The target is an ABM domain-containing protein from Alphaproteobacteria.

Target sequence: MPVALLITFETSQADHILTQLRAYKEREFDRNPPRGFLRSSVEESAGKVVFRSEWENDDALEYVRDSAPFEACLDLCDIYADDRKDEKIEI

Starting binder, a nanobody numbered sequentially along its chain: QLQLVESGGGLVQAGGSLRLSCTASGSSFLMGWFRQGPGKEREFVASILISSGRIYYVDSVKGRFTISRDNAKNTLYLQMNSLKSEDTAVYYCAANTRSGNDFSRHWGKGTRVTVSS

In silico complex, binder last:
């Protein structure tokens, strides 16, 4: 069953978070898409940054979600965030 | 609500040292230091991720500042060496707590550091 992960950051320092997410997306998703990866986007509006990724199934998502590069990216984003919410959605 | 109490700020000569402390009333997964200089926005200084031990610094303090934590006391430290006038700021302790899929950032009241030339 296809799934999406939405990670929403509330932030007054969106540029720092966007830099990290866009670099991660290009390096880890666009150039060498993981098995089961479908698509992703990074959007910013009104003090929020939304990182969305879509996957063929939950196992594909969770494999990447548990990876060191993904965790490091989120660590760097969390430095500049006031809040973060993660939401997994069946699609 | 998580309580954060900073201490250790003061007046110090350029080239000198200070050690800041921040005691937390409970658990968090990330703790760090931010600062706000006169007429400036609050900026990141240093952080430590509690579970992994990963540490991050802003470039301007690398080699001069050291972040550390005493897990038993829930206390975060910032050792500041080779202080410069540009380090003058109110220093804030920050901590992130997690509830389910969400986290919240908590702030201390701040401790003032003044570096005189």

All structures and binding changes here come from a model's predictions, not from measurements.

What does R105E do to the binder's affinity for the target?

Prediction: It lowers it. The swap reverses a charge in the binder's CDR3 loop. Neither version can be placed reliably on the target, so contacts cannot explain the loss. The starting design remains the parent, the best design so far and the one that receives each swap.

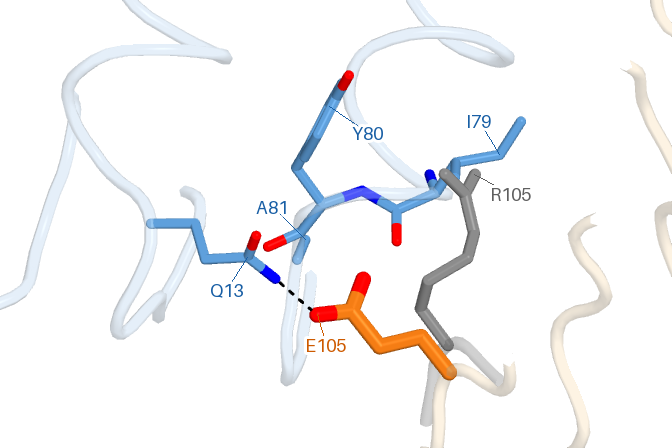
R105E near target Gln13, Ile79, Tyr80 and Ala81 (blue), with the old side chain gray, the new one orange and the old binder laid onto the new pose. In every panel, a dashed line is a polar contact in that particular model; the text goes by what most predictions agree on, which may be fewer bonds.

Should F103S be considered a gain-of-binding variant?

Prediction: Yes, it gains a great deal. The binder now settles into a definite position, with Ser103 in CDR3 hydrogen bonding backbone to backbone with Arg84 on a target strand. Since that bond needs no side chain, the likely benefit is that removing the bulky ring lets the chains approach. This variant becomes the parent.

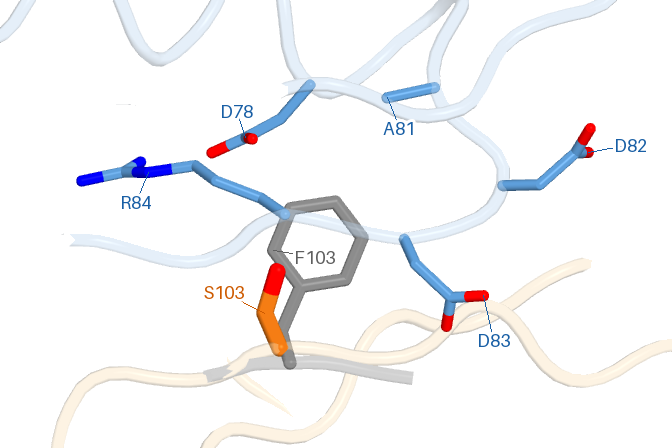
F103S beside target Asp78 and Ala81 through Arg84.

Does R105M reduce binding to the target?

Prediction: Yes, sharply. In the parent, binder Arg105 donates hydrogen bonds to the backbone of target Asp78 and Ile79, and both rests against and pairs backbones with target Asp82. With methionine, the binder's placement becomes uncertain. The end of a helix exposes carbonyl oxygens, which probably call for a positive hydrogen bond donor. Arg105 stays.

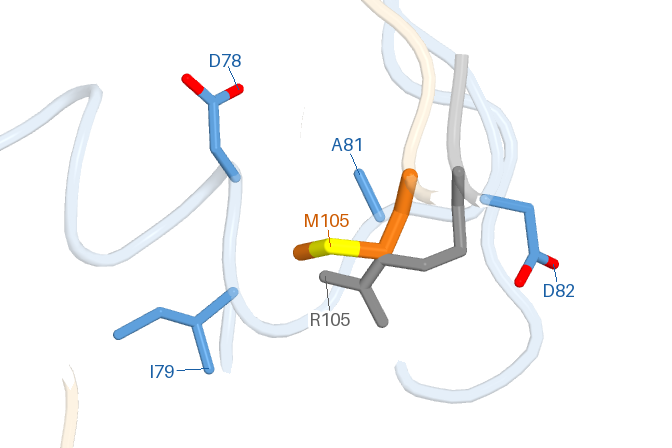
R105M with target Asp78, Ile79, Ala81 and Asp82.

Is the R105H variant worth synthesizing if the goal is tighter binding?

Prediction: No, it probably binds worse. Binder His105 keeps the contacts with target Asp82 but bonds to the backbone of target Ala81 instead of Asp78 and Ile79. Shorter and mostly neutral, it seems less able to cap the helix. Binder Asn96 and Asn101 also lose hydrogen bonds to the target backbone. The parent stands.

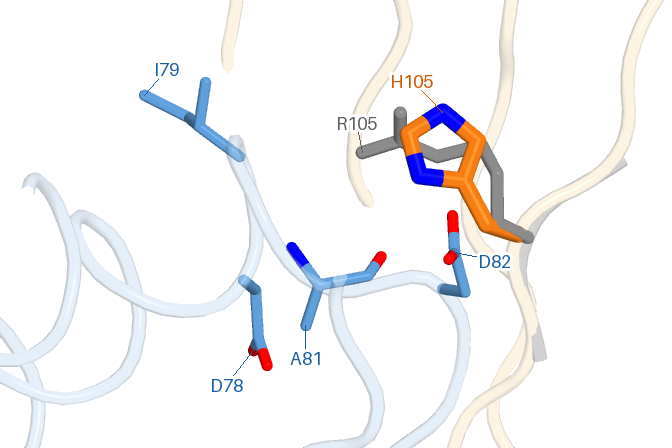
R105H with target Asp78, Ile79, Ala81 and Asp82.

Imagine a binder that differs from the parent only by D102G. How would its affinity compare?

Prediction: It is roughly unchanged. Binder Asp102 in CDR3 lies against target Lys85, whereas glycine only grazes target Arg84 and Lys85. The aspartate's packing appears to contribute little, and the swap is not kept.

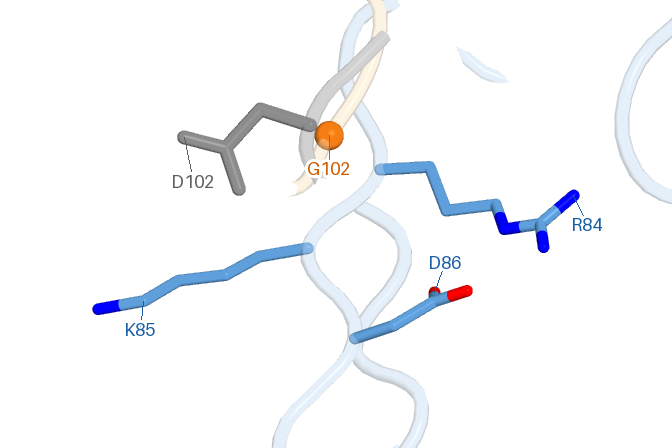
D102G beside target Arg84, Lys85 and Asp86.

In deciding which designs to keep, should we expect the L49F variant to bind worse than the parent?

Prediction: No, it should bind better. Binder Leu49, at the start of CDR2, touches only Asp75 on the target helix, while phenylalanine also reaches target Asp78 and Ile79. The ring's broader coverage plausibly outweighs two losses: binder Leu30 leaves target Ile79, and binder Asn96 drops its bond to the backbone of target Asp78. Phe49 is carried forward.

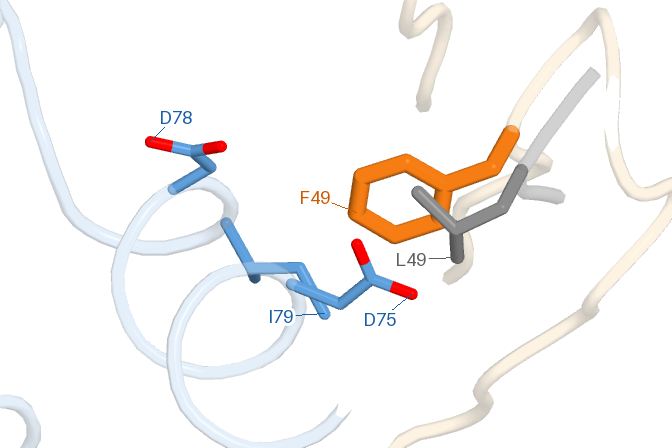
L49F with target Asp75, Asp78 and Ile79.

What does R54Y do to affinity for the target?

Prediction: It lowers it. Binder Arg54 in CDR2 forms a salt bridge with target Asp75, and the uncharged tyrosine finds no lasting contact in its place. Losing the charge pair is the likely cost, and Arg54 stays.

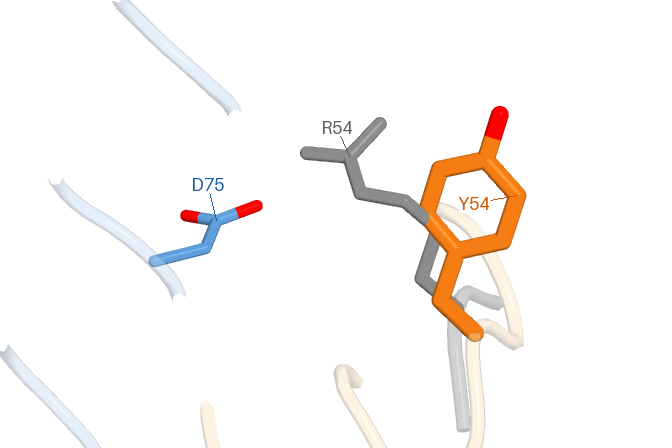
R54Y near target Asp75.

Does N101L count as a gain-of-binding variant?

Prediction: No, it loses binding. Both residues at this CDR3 position lean on target Asp86, but with leucine the hydrogen bond between their backbones disappears. Asparagine may favor a loop shape that lines up with the target strand. The parent is retained.

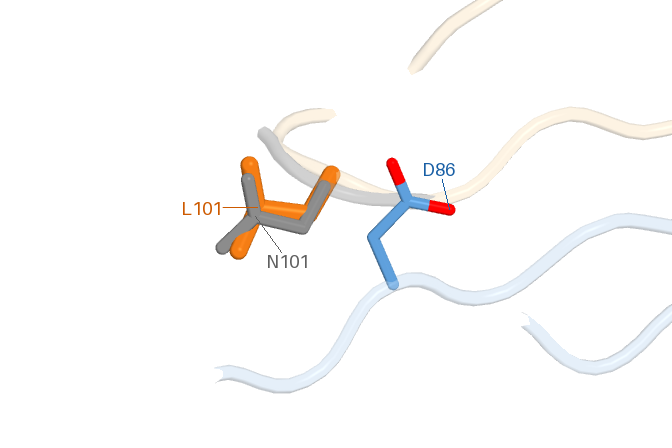
N101L beside target Asp86.

Does D102G reduce binding now that the parent carries Phe49?

Prediction: No, binding holds. In this parent, binder Asp102 forms a salt bridge with target Lys85 as well as lying against it, and glycine again only brushes target Arg84 and Lys85. Even that charge pair seems to bring little net benefit. The parent is unchanged.

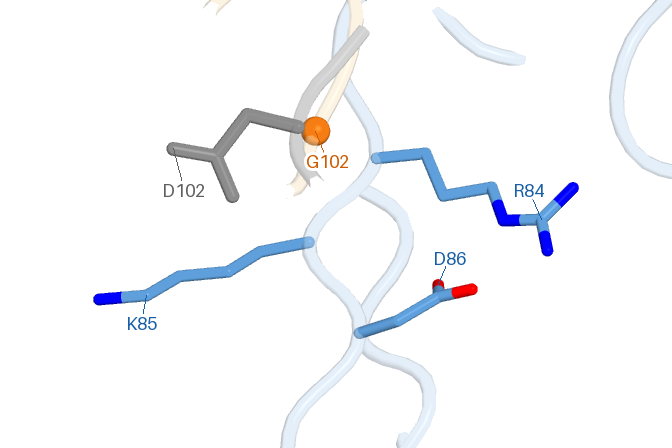
D102G with target Arg84, Lys85 and Asp86.

For tighter binding, is the Y56A variant worth making?

Prediction: No, it probably binds far worse. Binder Tyr56, just past CDR2, covers Leu76 and Ile79 on the target helix, while alanine scarcely reaches Ile79. Removing the ring probably leaves this hydrophobic patch poorly buried. Tyr56 stays.

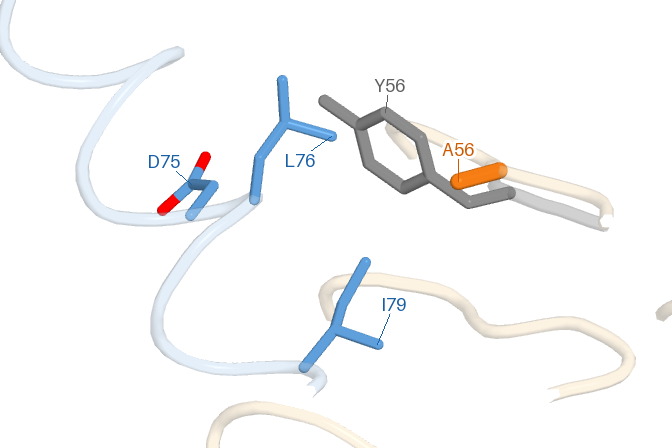
Y56A with target Asp75, Leu76 and Ile79.

Suppose the only change to the parent is Y56M. How would affinity compare?

Prediction: It is lower. Binder Met56 still contacts target Leu76 and Ile79, which may explain why it costs less than alanine, but a flexible chain seems an imperfect substitute for the ring. Elsewhere, binder Leu30 and Asn96 regain contacts with target Ile79 and Asp78, while binder Asn101 loses its backbone bond to target Asp86. The swap is dropped.

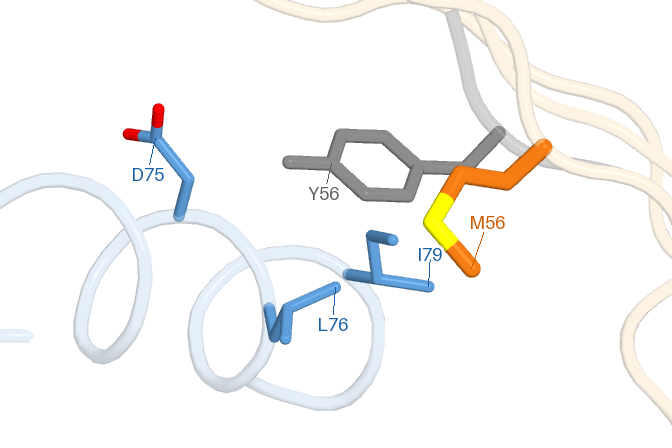
Y56M with target Asp75, Leu76 and Ile79.

When sorting designs to keep, should we expect D102K to bind worse than the parent?

Prediction: No, it should bind better. Binder Lys102 still lies against target Lys85, but like charges replace the salt bridge, so this contact does not explain the gain. A shift in the loop might: binder Asn96 recovers its bond to the backbone of target Asp78, and binder Asn101 trades packing against target Asp86 for another hydrogen bond to its backbone. Lys102 joins the parent.

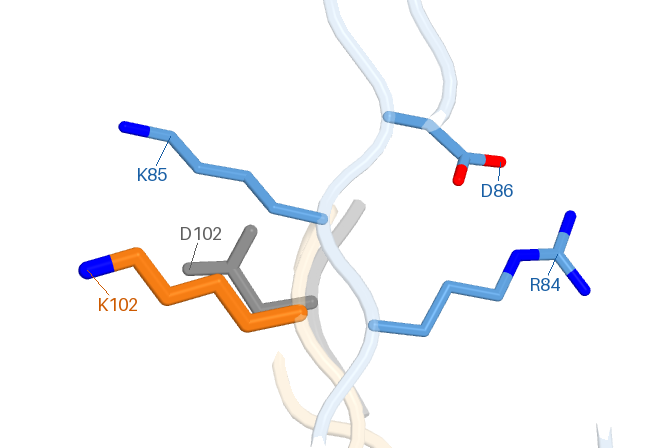
D102K beside target Arg84, Lys85 and Asp86.

How does S103W affect affinity for the target?

Prediction: It lowers it. Binder Trp103 spreads over target Asp78 and Ala81 through Arg84, and its backbone bonds to target Asp83, which also gains a salt bridge with binder Lys102. However, the backbone pairing with target Arg84 is lost, as are contacts from binder Phe29, Phe34 and Asn96 to the target helix. The large ring appears to displace its neighbors. Ser103 stays.

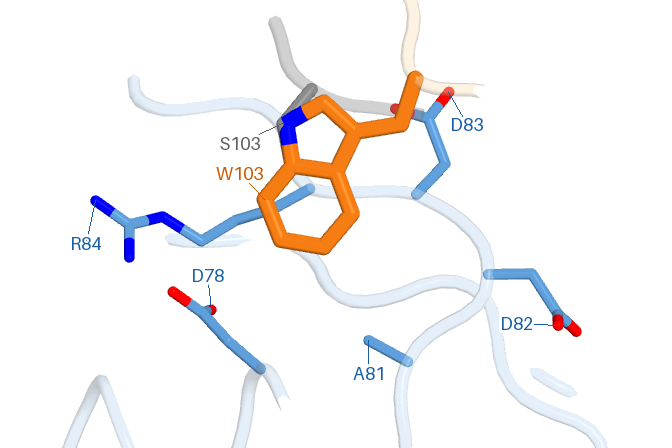
S103W with target Asp78 and Ala81 through Arg84.

Should S104N be classed as a gain-of-binding variant?

Prediction: No, the swap is neutral. Serine and asparagine at this CDR3 position both hydrogen bond to target Asp83, so either small polar side chain seems adequate. Binder Asn96 loses its bond to target Asp78 at no evident cost. The parent keeps Ser104.

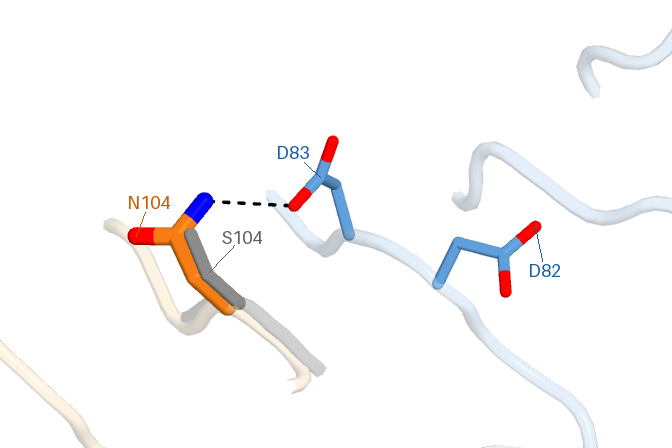
S104N beside target Asp82 and Asp83.

Does S103N weaken binding to the target?

Prediction: Yes, greatly. Binder Asn103 preserves the backbone bond with target Arg84 and adds packing there, yet binder Phe29, Phe49 and Asn96 all lose contact with target Asp78. As with phenylalanine and tryptophan, there may be too little room, although size alone cannot explain why asparagine fares worse than tryptophan. The parent stands.

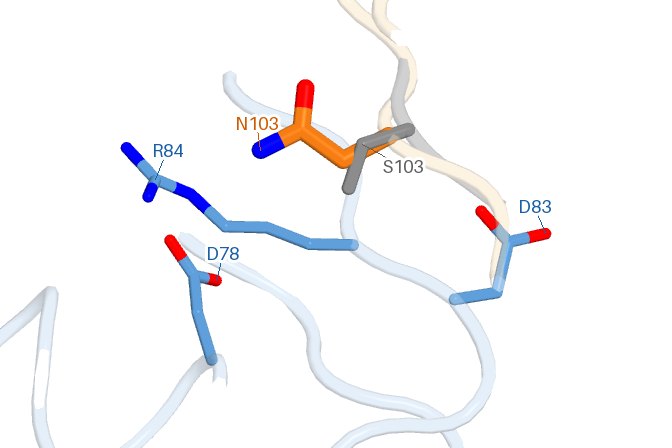
S103N with target Asp78, Asp83 and Arg84.

Would synthesizing the K102R variant be worthwhile for tighter binding?

Prediction: Probably not, as binding looks unchanged. Binder Arg102 remains near the positive target Lys85 but now rests on target Asp83 and forms a salt bridge with it. That gain may be offset by lost hydrogen bonds from binder Ser104 to target Asp83 and binder Asn96 to target Asp78. Lys102 stays.

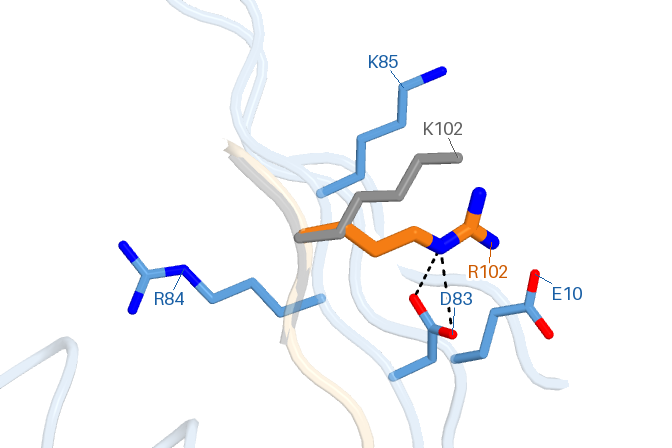
K102R with target Glu10, Asp83, Arg84 and Lys85.

Picture the parent with L30K as its only swap. How would the two affinities compare?

Prediction: The variant's is far lower. Binder Leu30 in CDR1 sits against target Asp78, and lysine keeps that contact while adding a hydrogen bond to its backbone. Binder Asn101 also picks up target Lys85. But binder Phe29 and Asn96 let go of target Asp78, and binder Phe49 leaves target Ile79, suggesting that a charge here disturbs the largely nonpolar packing around the helix. Leu30 is retained.

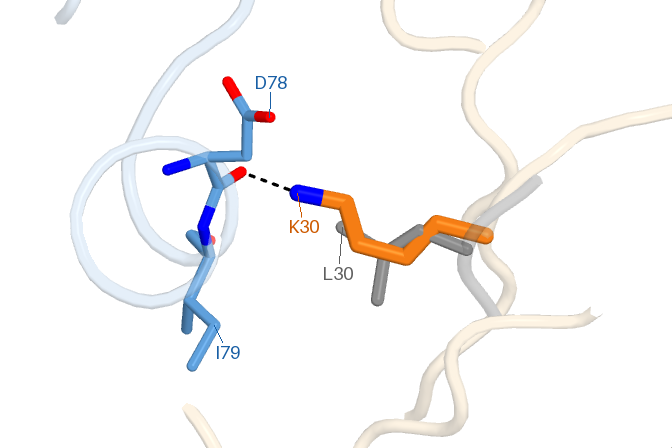
L30K beside target Asp78 and Ile79.

As we weigh which designs to keep, should the F29H variant bind worse than the parent?

Prediction: No, it should bind about the same. Binder Phe29 in CDR1 rests on target Asp78, which histidine only skims, and binder Asn96 again loses its bond to that residue. Neither contact appears essential. The parent keeps Phe29.

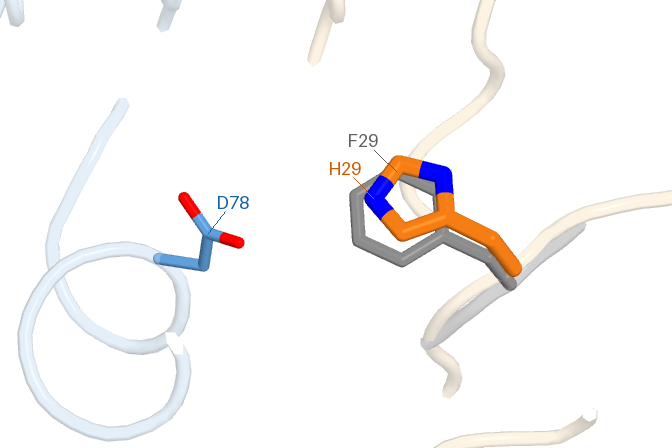
F29H near target Asp78.

What does R105K do to affinity for the target?

Prediction: It raises it. Like arginine, binder Lys105 bonds to the backbone of target Asp78 and Ile79 and keeps both packing and backbone pairing with target Asp82. The only new contact is between binder Leu30 and target Ile79, so the contacts explain little of the gain. Lysine's smaller charged tip may cap the helix while allowing a closer fit. The swap is kept.

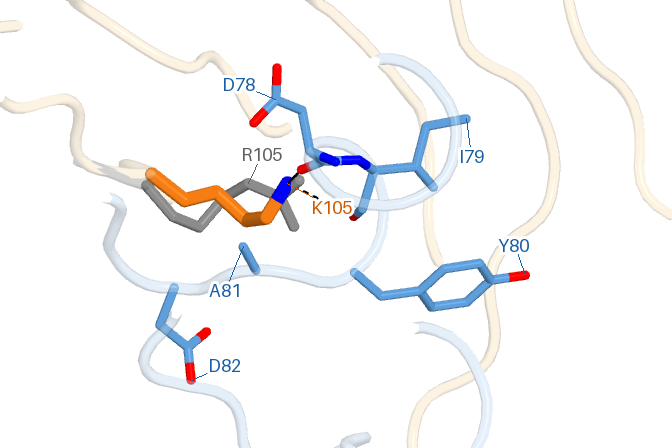
R105K with target Asp78 through Asp82.

The best design overall combines L49F, D102K, F103S and R105K. It has a confidently modelled interface and is predicted to bind far better than the start.

Final sequence: QLQLVESGGGLVQAGGSLRLSCTASGSSFLMGWFRQGPGKEREFVASIFISSGRIYYVDSVKGRFTISRDNAKNTLYLQMNSLKSEDTAVYYCAANTRSGNKSSKHWGKGTRVTVSS

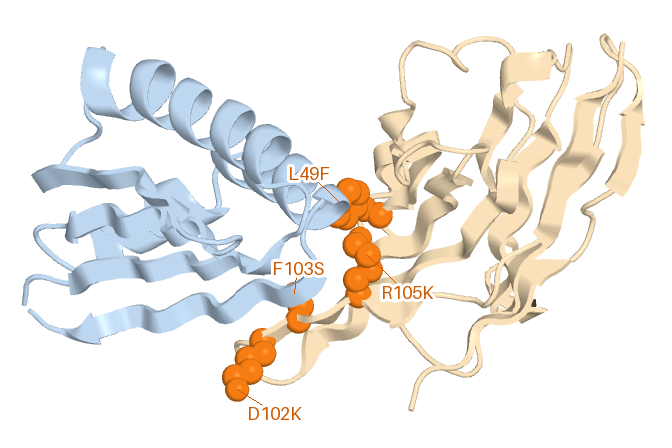
The whole final complex, with the target pale blue, the binder pale orange and side chains that differ from the start as orange spheres.

The predictions favor a binder that covers the target helix from Asp75 to Tyr80 and pairs with the following strand from Asp82 to Asp86. On the helix, they prefer aromatic rings at binder positions 49 and 56, leucine over lysine at 30, and arginine at 54 opposite target Asp75. Target Ile79 is the center of this patch, also contacted by binder Phe34, Phe44 and Ser47.

Along the strand, binder positions 101, 103 and 105 pair backbones with target Asp86, Arg84 and Asp82. The predictions favor asparagine at 101, a small serine at 103, and a positive hydrogen bond donor at 105, with lysine ahead of arginine. Lysine and arginine do about equally well at binder position 102, as do serine and asparagine at 104, and phenylalanine and histidine at 29.

In the binder, the predictions argue against bulk at 103, an acidic or neutral residue at 105, a positive charge at 30, and losing either the ring at 56 or the salt bridge at 54. An added local contact is not expected to help if it pulls neighboring side chains away from the target helix.